# An antibody Fv against a phosphatase-like domain

The target was a beta-lactamase hydrolase-like protein phosphatase-like domain-containing protein from Rhodanobacteraceae, possibly represented here by a single domain. The starting design was an antibody Fv. All structures and binding outcomes below were computed, and none was measured.

Target sequence: MNAYLPHQCCPENRLFCGGQPDEAQLADFAAAHPGGCVINLRPASETGDWDEAAVAKRLGLAYASVPVAGPQDLTQANAAAFARALEAHRGSPMLIHCATGQRVGALLALKAAWVDGCGTADALVAGRSGGLTALEPQVLDLLSRR

Starting design: VH: QVQLQESGPGLVKPSETLSLTCTVSGGSISSRDYYWGWIRQPPGKGLEWIGSISYSGNTYYNPSLKSRVTISVDTSKNQFSLKMNSMTAADTAVYYCARVLHYIRRRGRLYGINAFDYWGQGTLVTVSS VL: QSALTQPPSVSGAPGQRVAISCTGSSAIIGGPGGVHWYQQLPRTAPKLLIYGNSNRPSGVPDRFSGSQSGTSASLVITGLQPEDEADYFCQSVDAWLNDLVFGTGTKVTVL

Folding the sequences together gives this model.
Amino acid sequence: MNAYLPHQCCPENRLFCGGQPDEAQLADFAAAHPGGCVINLRPASETGDWDEAAVAKRLGLAYASVPVAGPQDLTQANAAAFARALEAHRGSPMLIHCATGQRVGALLALKAAWVDGCGTADALVAGRSGGLTALEPQVLDLLSRR
Amino acid sequence: QVQLQESGPGLVKPSETLSLTCTVSGGSISSRDYYWGWIRQPPGKGLEWIGSISYSGNTYYNPSLKSRVTISVDTSKNQFSLKMNSMTAADTAVYYCARVLHYIRRRGRLYGINAFDYWGQGTLVTVSS
Amino acid sequence: QSALTQPPSVSGAPGQRVAISCTGSSAIIGGPGGVHWYQQLPRTAPKLLIYGNSNRPSGVPDRFSGSQSGTSASLVITGLQPEDEADYFCQSVDAWLNDLVFGTGTKVTVL
């Protein structure tokens, strides 16, 4: 009973990837994983009045933002920013999410290829471990340009 | 037995703001598993999603309408509302409110669905001078 | 305009099988929540018929079935009956933003 996110995947121990959590799900994560971090890929303009940073702060969670609004933001700069956010919280439990989980899977694949130097096949395995499905063709297209 | 009922004016003048309210009965708007949505259908045409909102204010808007649309929730009245600015004749449509089955829970897993499982009867809004 | 395309109409005689396609990008058709289908009888609100590609809500006859493969989803009606004459819409989400997208609609005529 450890579903903190819709469509949750756990590519590594204490690394949770998926879609948008509600406040109760964030509270469940905070209780089970003291010192945990939320990494949100949704731009603030996407969420209306929902202030996730404030919710995370009240729950004692660290909070990072790596906004990816659409395909134009699947860039080397954002893969690097995502890698930096992961490194900044290495050793802590991490809850990484967007609206559906697909942008998370995409950035995991792009980080593997463009930051970690993996080949395309290993990069797609990394993406799939984080839940990449619907956006995989777009990721493959980006990776084929290298 | 959740029921949804739209209310508001049936006639709006061009450039004015449409304001509709959906009253939910037979269930609570404060459910974690549901969002509450607005959909429209011009006469003889297809369905267009306008936007959706959770009881806690998390919203999704159709990008083509986002600049003109505000959806809000009033949990104390078990209601949610639509405001749409700058109405034109092209906005003449039947407006539906609906419950969005946002999540389902199965075997300890959480699945995002986003289907409309209960609909109001719809209200015709005509934009005419 | 819709990113999910359906044929404008299909027809069949009573007892026959009809299929309705719904096509779009993999970001919409292949989304993790699946494709949903609605029946809209004349002058009524739509009714959920299939969700998550293939699941029937309680009360929907088993002659309605759904599937998804690649960039296409399909609603199949077997044993077509006069009361099945209606408009049918697919719907899914854009996997990017969770934007809800309806198909263009298909009128089913029972001959």
């Amino acid at each position: 009973m450890n579903a903190y996110l819709p469509h949750q995947c756990c590519p590594e121990n204490r690394l949770f990837c998926g879609g948008q959590p509600d406040e109760a799900q964030l509270a469940d994560f905070a209780a089970a994983h003291p010192g945990g971090c939320v990494i949100n890929l949704r731009p603030a303009s996407e969420t209306g009045d929902w202030d996730e940073a404030a919710v995370a702060k009240r729950l004692g969670l660290a909070y990072a933002s790596v906004p990816v609004a659409g395909p134009q933001d699947l860039t080397q700069a954002n893969a690097a920013a995502f890698a930096r956010a992961l490194e900044a919280h290495r050793g802590s439990p991490m809850l990484i999410h967007c609206a559906t989980g697909q942008r998370v899977g995409a950035l995991l694949a792009l980080k593997a290829a463009w930051v970690d130097g993996c080949g395309t096949a290993d990069a797609l395995v990394a993406g799939r471990s984080g839940g990449l499905t619907a956006l995989e063709p777009q990721v493959l297209d980006l990776l084929s340009r290298r | 037995q959740v029921q949804l009922q739209e209310s508001g004016p049936g006639l709006v003048k061009p450039s004015e703001t449409l304001s509709l309210t959906c009253t939910v009965s037979g269930g609570s708007i404060s459910s974690r598993d549901y969002y509450w949505g607005w959909i429209r259908q011009p006469p003889g045409k297809g369905l267009e999603w306008i936007g959706s909102i959770s009881y806690s204010g998390n919203t999704y808007y159709n990008p083509s309408l986002k600049s003109r649309v505000t959806i809000s929730v009033d949990t104390s009245k078990n209601q949610f509302s639509l405001k749409m600015n700058s109405m034109t004749a092209a906005d003449t449509a039947v407006y539906y409110c609906a419950r969005v089955l946002h999540y389902i829970r199965r075997r300890g897993r959480l699945y995002g669905i986003n289907a409309f499982d209960y609909w109001g009867q719809g209200t015709l809004v005509t934009v005419s001078s | 305009q819709s990113a999910l395309t359906q044929p404008p109409s299909v027809s069949g005689a009573p007892g026959q099988r009809v299929a309705i396609s719904c096509t779009g990008s993999s970001a919409i058709i292949g989304g993790p929540g699946g494709v949903h289908w609605y029946q809209q009888l004349p002058r009524t609100a739509p009714k959920l018929l299939i969700y998550g590609n293939s699941n029937r809500p309680s009360g929907v006859p088993d002659r309605f079935s759904g599937s998804q493969s690649g960039t296409s989803a399909s609603l199949v009606i077997t044993g077509l009956q006069p009361e099945d004459e209606a408009d049918y819409f697919c719907q899914s989400v854009d996997a990017w933003l969770n934007d809800l997208v309806f198909g263009t609609g298909t009128k089913v005529t029972v001959l």

Residues are numbered sequentially along each chain, without an antibody numbering scheme. The heavy-chain CDR-H3 loop lay along the target's N-terminal segment, where heavy-chain L110 and G112 hydrogen-bonded through their backbones to target H7. Heavy-chain R32 formed a salt bridge with target D22, and CDR-H2 met target R42 and W50. The light-chain CDR-L3 loop sat against target E46 and the region from T100 to R103, while CDR-L1 reached target H7 and A134. This design was the first lead, and each mutant was made from the lead of the moment.

## 1. Heavy-chain G112W and light-chain P32H

Heavy-chain G112W with light-chain P32H was predicted to be a large step back from the current lead. Both original residues, in CDR-H3 and CDR-L1 respectively, had touched target H7: the glycine by a backbone hydrogen bond and the proline by packing. The mutant could not be placed reliably on the target. Larger rings may have crowded the histidine, although neither mutation could be blamed individually.

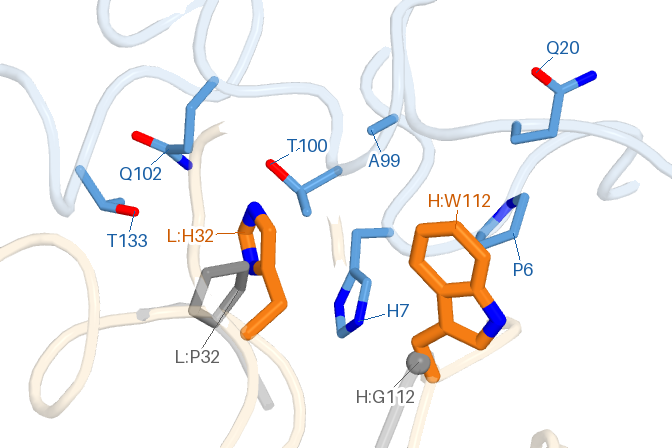
Light-chain P32H and heavy-chain G112W near target P6, H7 and T100, with old side chains gray, new ones orange and target residues blue. In every panel, a dashed line is a polar contact in that particular model; a bond that most other predictions lack is treated as absent in the text.

## 2. Heavy-chain N58K

Heavy-chain N58K was expected to lower affinity sharply. The asparagine, in CDR-H2, had rested against target W50. Lysine is longer and positively charged, but the mutant gave no dependable pose, so its contacts offered no explanation.

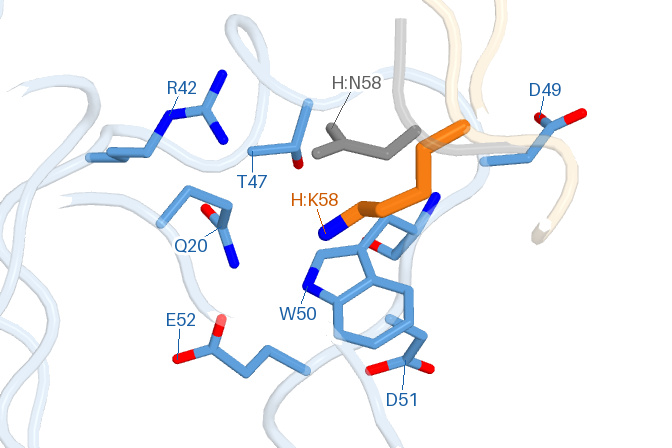
Heavy-chain N58K, laid onto the earlier design's pose, with target R42, D49 and W50.

## 3. Light-chain G30M

The light-chain G30M mutant bound better in the prediction and became the current lead. Glycine in CDR-L1 had only brushed target T133 and A134, whereas methionine packed against A134 and made a backbone hydrogen bond to T133. Light-chain S26 also gained contact with target P137, and heavy-chain R32 lost its packing against target A24. The benefit may have come from how the loop settled in this design as much as from the added nonpolar surface.

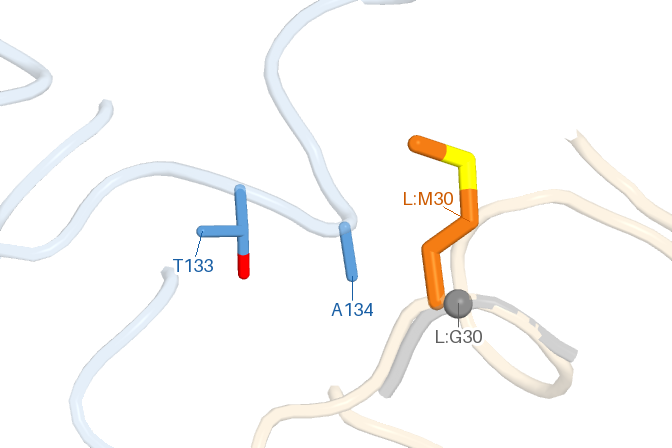
Light-chain G30M with target T133 and A134.

## 4. Heavy-chain N58R

What heavy-chain N58R produced was essentially unaltered predicted binding, and it was not retained. Arginine kept the contact with target W50, though it brought a like charge close to target R42. Positive charge alone therefore could not account for the lysine result. The flat guanidinium group may suit a tryptophan neighbor better than lysine's amine does.

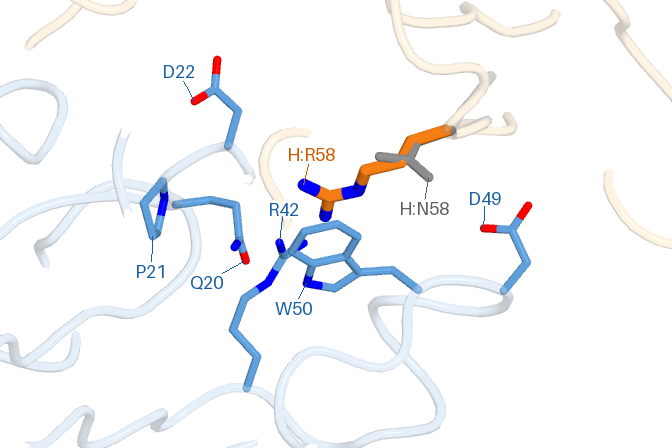
Heavy-chain N58R with target R42, D49 and W50.

## 5. Light-chain S26M

With light-chain S26M, the modeled interaction was severely undermined. The CDR-L1 serine had hydrogen-bonded to the backbone of target A134 and packed against P137. Methionine kept only the packing, and a new salt bridge from heavy-chain R32 to target D28 did not compensate. The small hydroxyl side chain probably served the target backbone in a way that a long nonpolar one could not.

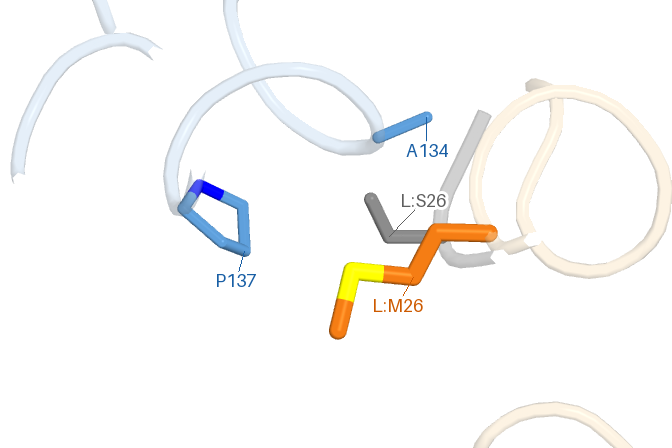
Light-chain S26M with target A134 and P137.

## 6. Heavy-chain L110N

Heavy-chain L110N counted as a heavy loss for predicted binding. The backbone hydrogen bond from this CDR-H3 position to target H7 survived, but the side chain gave up target P6 for A3, and heavy-chain Y111 lost its packing against H7. Proline offers a hydrocarbon ring, which leucine presumably covered better than a polar amide.

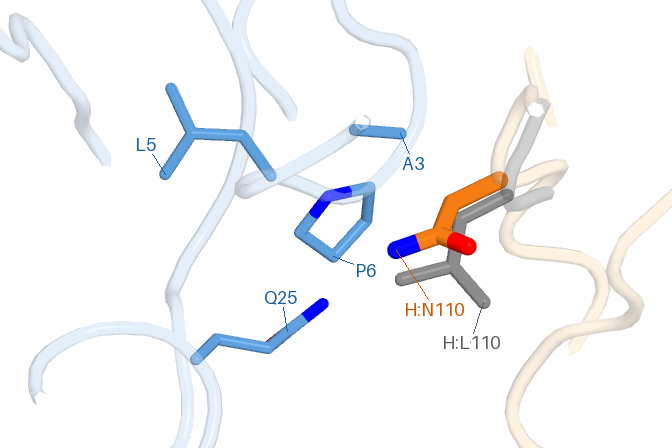
Heavy-chain L110N with target A3, L5 and P6.

## 7. Light-chain G31A and L97N

Light-chain G31A with L97N was a predicted improvement on the current lead, and both mutations were carried forward. Position 31, in CDR-L1, grazed target A134 before and after. Position 97, in CDR-L3, stayed in light contact with target R42, E46, A99 and R103, and lost A69. These contacts did not explain the gain. Alanine may have steadied its loop, or asparagine may have suited the charged surroundings, but the effects were not separated.

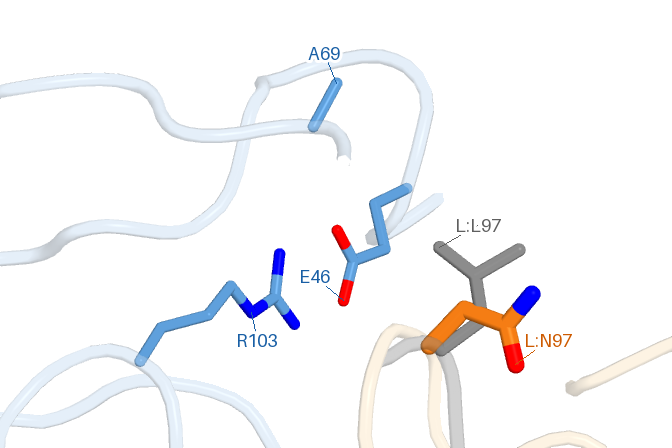
Light-chain L97N with target E46, A69 and R103.

## 8. Light-chain W96I

Light-chain W96I was expected to reduce affinity greatly. The CDR-L3 tryptophan had packed against target G70, P71, L74, R103 and L135, with a backbone hydrogen bond to R103. With isoleucine, no convincing pose emerged. Hydrophobicity alone seemed insufficient, since a short branched side chain cannot span the surface that an indole ring covers.

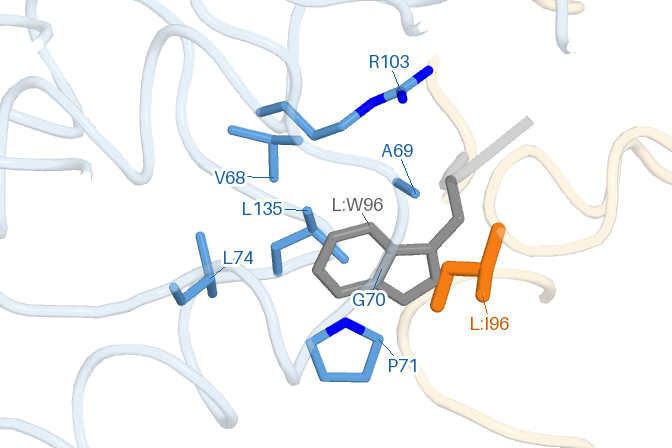
Light-chain W96I, laid onto the earlier design's pose, with target P71, L74, R103 and L135.

## 9. Heavy-chain R32K and Y55E

The mutant carrying heavy-chain R32K and Y55E was predicted to bind far worse. Both original residues had engaged target D22: the CDR-H1 arginine by a salt bridge and the CDR-H2 tyrosine by a hydrogen bond. Lysine merely skimmed target A24, and glutamate found no lasting contact. Leaving the aspartate without these partners, with another acid nearby, was a plausible cause, though each mutation's share was unknown.

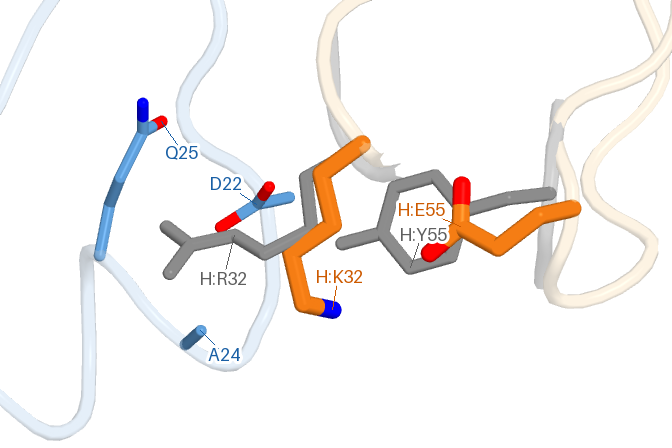
Heavy-chain R32K and Y55E with target D22, A24 and Q25.

## 10. Light-chain N98G

Light-chain N98G produced tighter predicted binding, and this mutant became the current lead. The CDR-L3 asparagine had packed against target A99, whereas glycine only lightly touched A99 and R42. The new contacts appeared in CDR-H2. Heavy-chain T59 formed hydrogen bonds with the backbones of target G48 and D49, and heavy-chain Y60 packed against target T47. Removing a light-chain side chain may have let the heavy chain settle closer to this target loop.

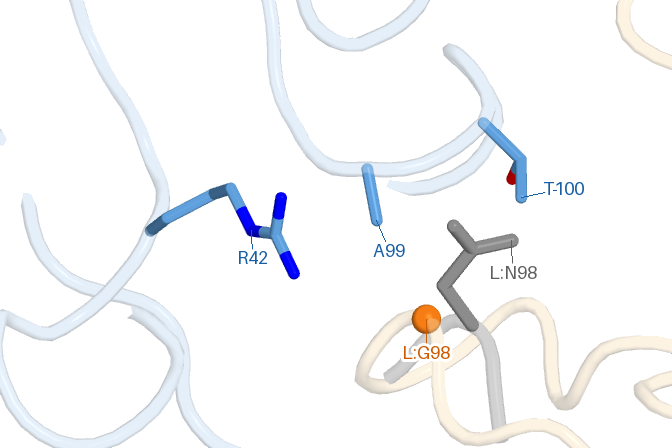
Light-chain N98G with target R42, A99 and T100.

## 11. Heavy-chain Y103K

After heavy-chain Y103K, the modeled interaction was about as strong as before, and the lead was kept. The CDR-H3 tyrosine had packed against target P6 and Q25 and hydrogen-bonded to Q25. Lysine exchanged these contacts for a salt bridge with target D22, apparently an even trade.

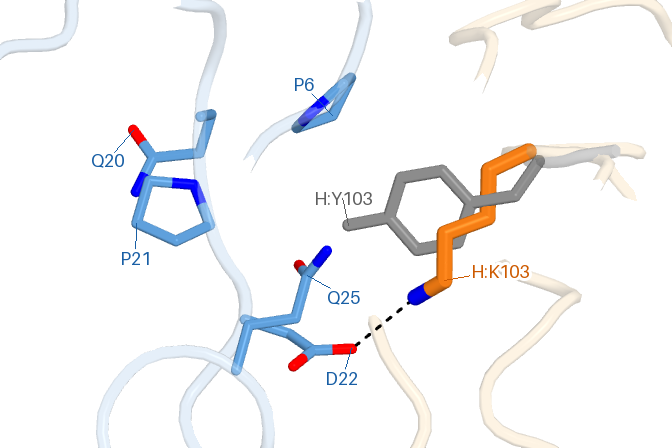
Heavy-chain Y103K with target P6, D22 and Q25.

## 12. Heavy-chain G112S

Heavy-chain G112S was judged neutral for predicted binding and was not adopted. Serine preserved the backbone hydrogen bond to target H7 and added packing against P6 and H7. There was evidently room for a small side chain, but filling it brought no clear benefit.

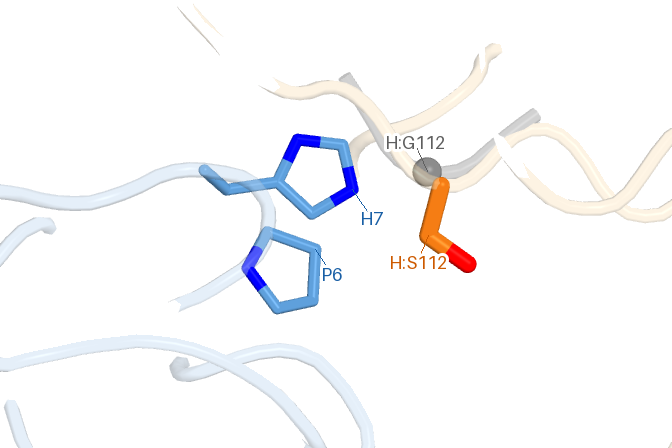
Heavy-chain G112S with target P6 and H7.

## 13. Heavy-chain T59M and light-chain N97E

Heavy-chain T59M with light-chain N97E was a predicted regression from the current lead. Like asparagine, the glutamate packed against target E46 and made a backbone hydrogen bond to R42. Methionine packed against target D49 but lost threonine's hydrogen bonds to G48 and D49. Heavy-chain K66 also lost its bond to the target T47 backbone, while light-chain A95 gained one to target T100. Either the loosened hold on this loop or an acid beside target E46 could have been responsible.

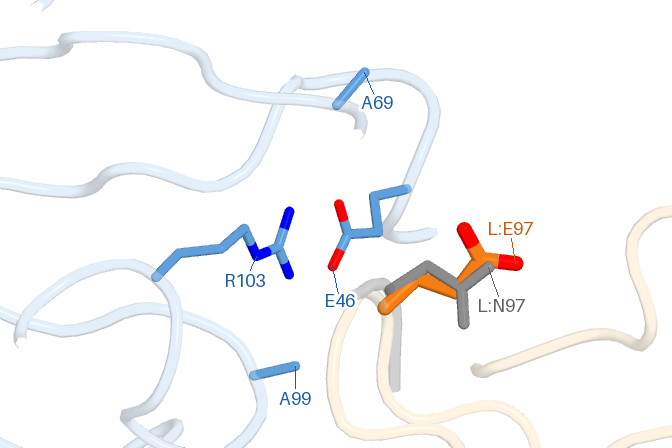
Light-chain N97E with target E46, A69, A99 and R103.

## 14. Heavy-chain Y61L and R109Y

Heavy-chain Y61L with R109Y was expected to leave affinity roughly intact, and the lead stood. Leucine in CDR-H2 lost the tyrosine's contact with target G48. In CDR-H3, the new tyrosine packed against target H7, replacing arginine's hydrogen bond to the Q8 backbone. Heavy-chain T59, K66 and Y111 lost contacts with target D49, T47 and H7 respectively, while light-chain S26 gained a hydrogen bond to target Q138. The lost contacts may have been dispensable, or offset by the new ones.

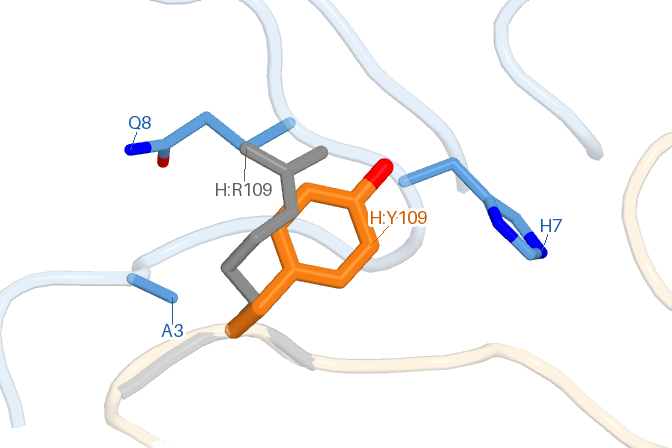
Heavy-chain R109Y with target A3, H7 and Q8.

## 15. Heavy-chain G112E and light-chain A27L

The mutant with heavy-chain G112E and light-chain A27L bound much worse in the prediction. Glutamate kept the backbone hydrogen bond to target H7 and packed against it. In CDR-L1, leucine packed against target L135, which alanine had only grazed. Light-chain A95 and W96 also gained contacts, but heavy-chain N58 parted from target W50, and heavy-chain T59 lost its bonds to target G48 and D49. One or both larger side chains may have tilted the Fv away from that loop.

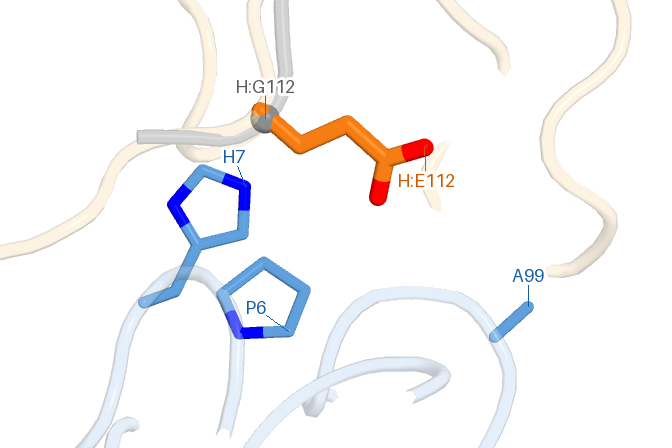
Heavy-chain G112E with target P6, H7 and A99.

## 16. Light-chain M30G

Light-chain M30G produced little change in predicted binding, so methionine was kept. The reversion replaced packing against target A134 with glancing contact at T133 and A134. Methionine had helped earlier but now appeared dispensable, perhaps because later mutations, including neighboring light-chain G31A, had changed its setting.

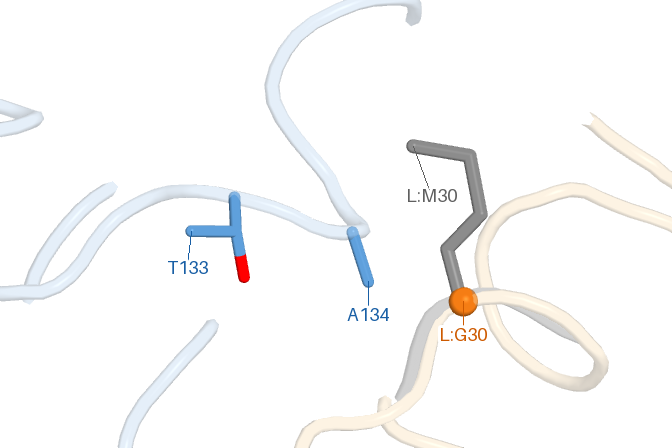
Light-chain M30G with target T133 and A134.

## The resulting design

The best design was mutant 10, which carried light-chain G30M, G31A, L97N and N98G with an unchanged heavy chain. It was predicted to bind far better than the starting design, and its interface was modeled with confidence.

Final design: VH: QVQLQESGPGLVKPSETLSLTCTVSGGSISSRDYYWGWIRQPPGKGLEWIGSISYSGNTYYNPSLKSRVTISVDTSKNQFSLKMNSMTAADTAVYYCARVLHYIRRRGRLYGINAFDYWGQGTLVTVSS VL: QSALTQPPSVSGAPGQRVAISCTGSSAIIMAPGGVHWYQQLPRTAPKLLIYGNSNRPSGVPDRFSGSQSGTSASLVITGLQPEDEADYFCQSVDAWNGDLVFGTGTKVTVL

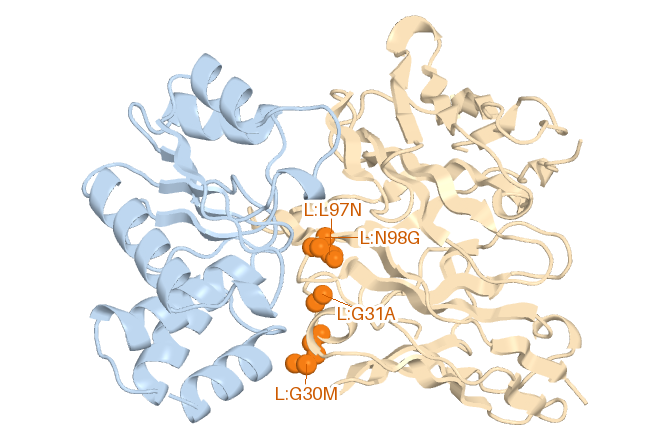
The whole final complex, with the target pale blue, the binder pale orange and the side chains that differ from the start as orange spheres.

## What the target favored

The predictions favored a broad aromatic ring at light-chain 96, against target P71, L74, R103 and L135, and a nonpolar side chain at heavy-chain 110, against target P6. They also favored a small hydrogen-bond donor at light-chain 26, facing the target A134 backbone, and keeping heavy-chain R32 and Y55 together near target D22.

Elsewhere, the predictions favored leaving room. Glycine at light-chain 98 accompanied closer contact between CDR-H2, notably heavy-chain T59, and the target loop from T47 to W50. Glycine or serine suited heavy-chain 112, beside target H7. Light-chain A31 and N97 were favored as a pair, while light-chain 30 and heavy-chain 103 accepted quite different residues.

The clearest changes to avoid, by prediction, were isoleucine at light-chain 96, methionine at light-chain 26, asparagine at heavy-chain 110 and lysine at heavy-chain 58, although arginine was tolerated there. Larger residues at heavy-chain 112, methionine at heavy-chain 59, and acids at heavy-chain 55 or light-chain 97 were also suspect, but each was tested only alongside another mutation.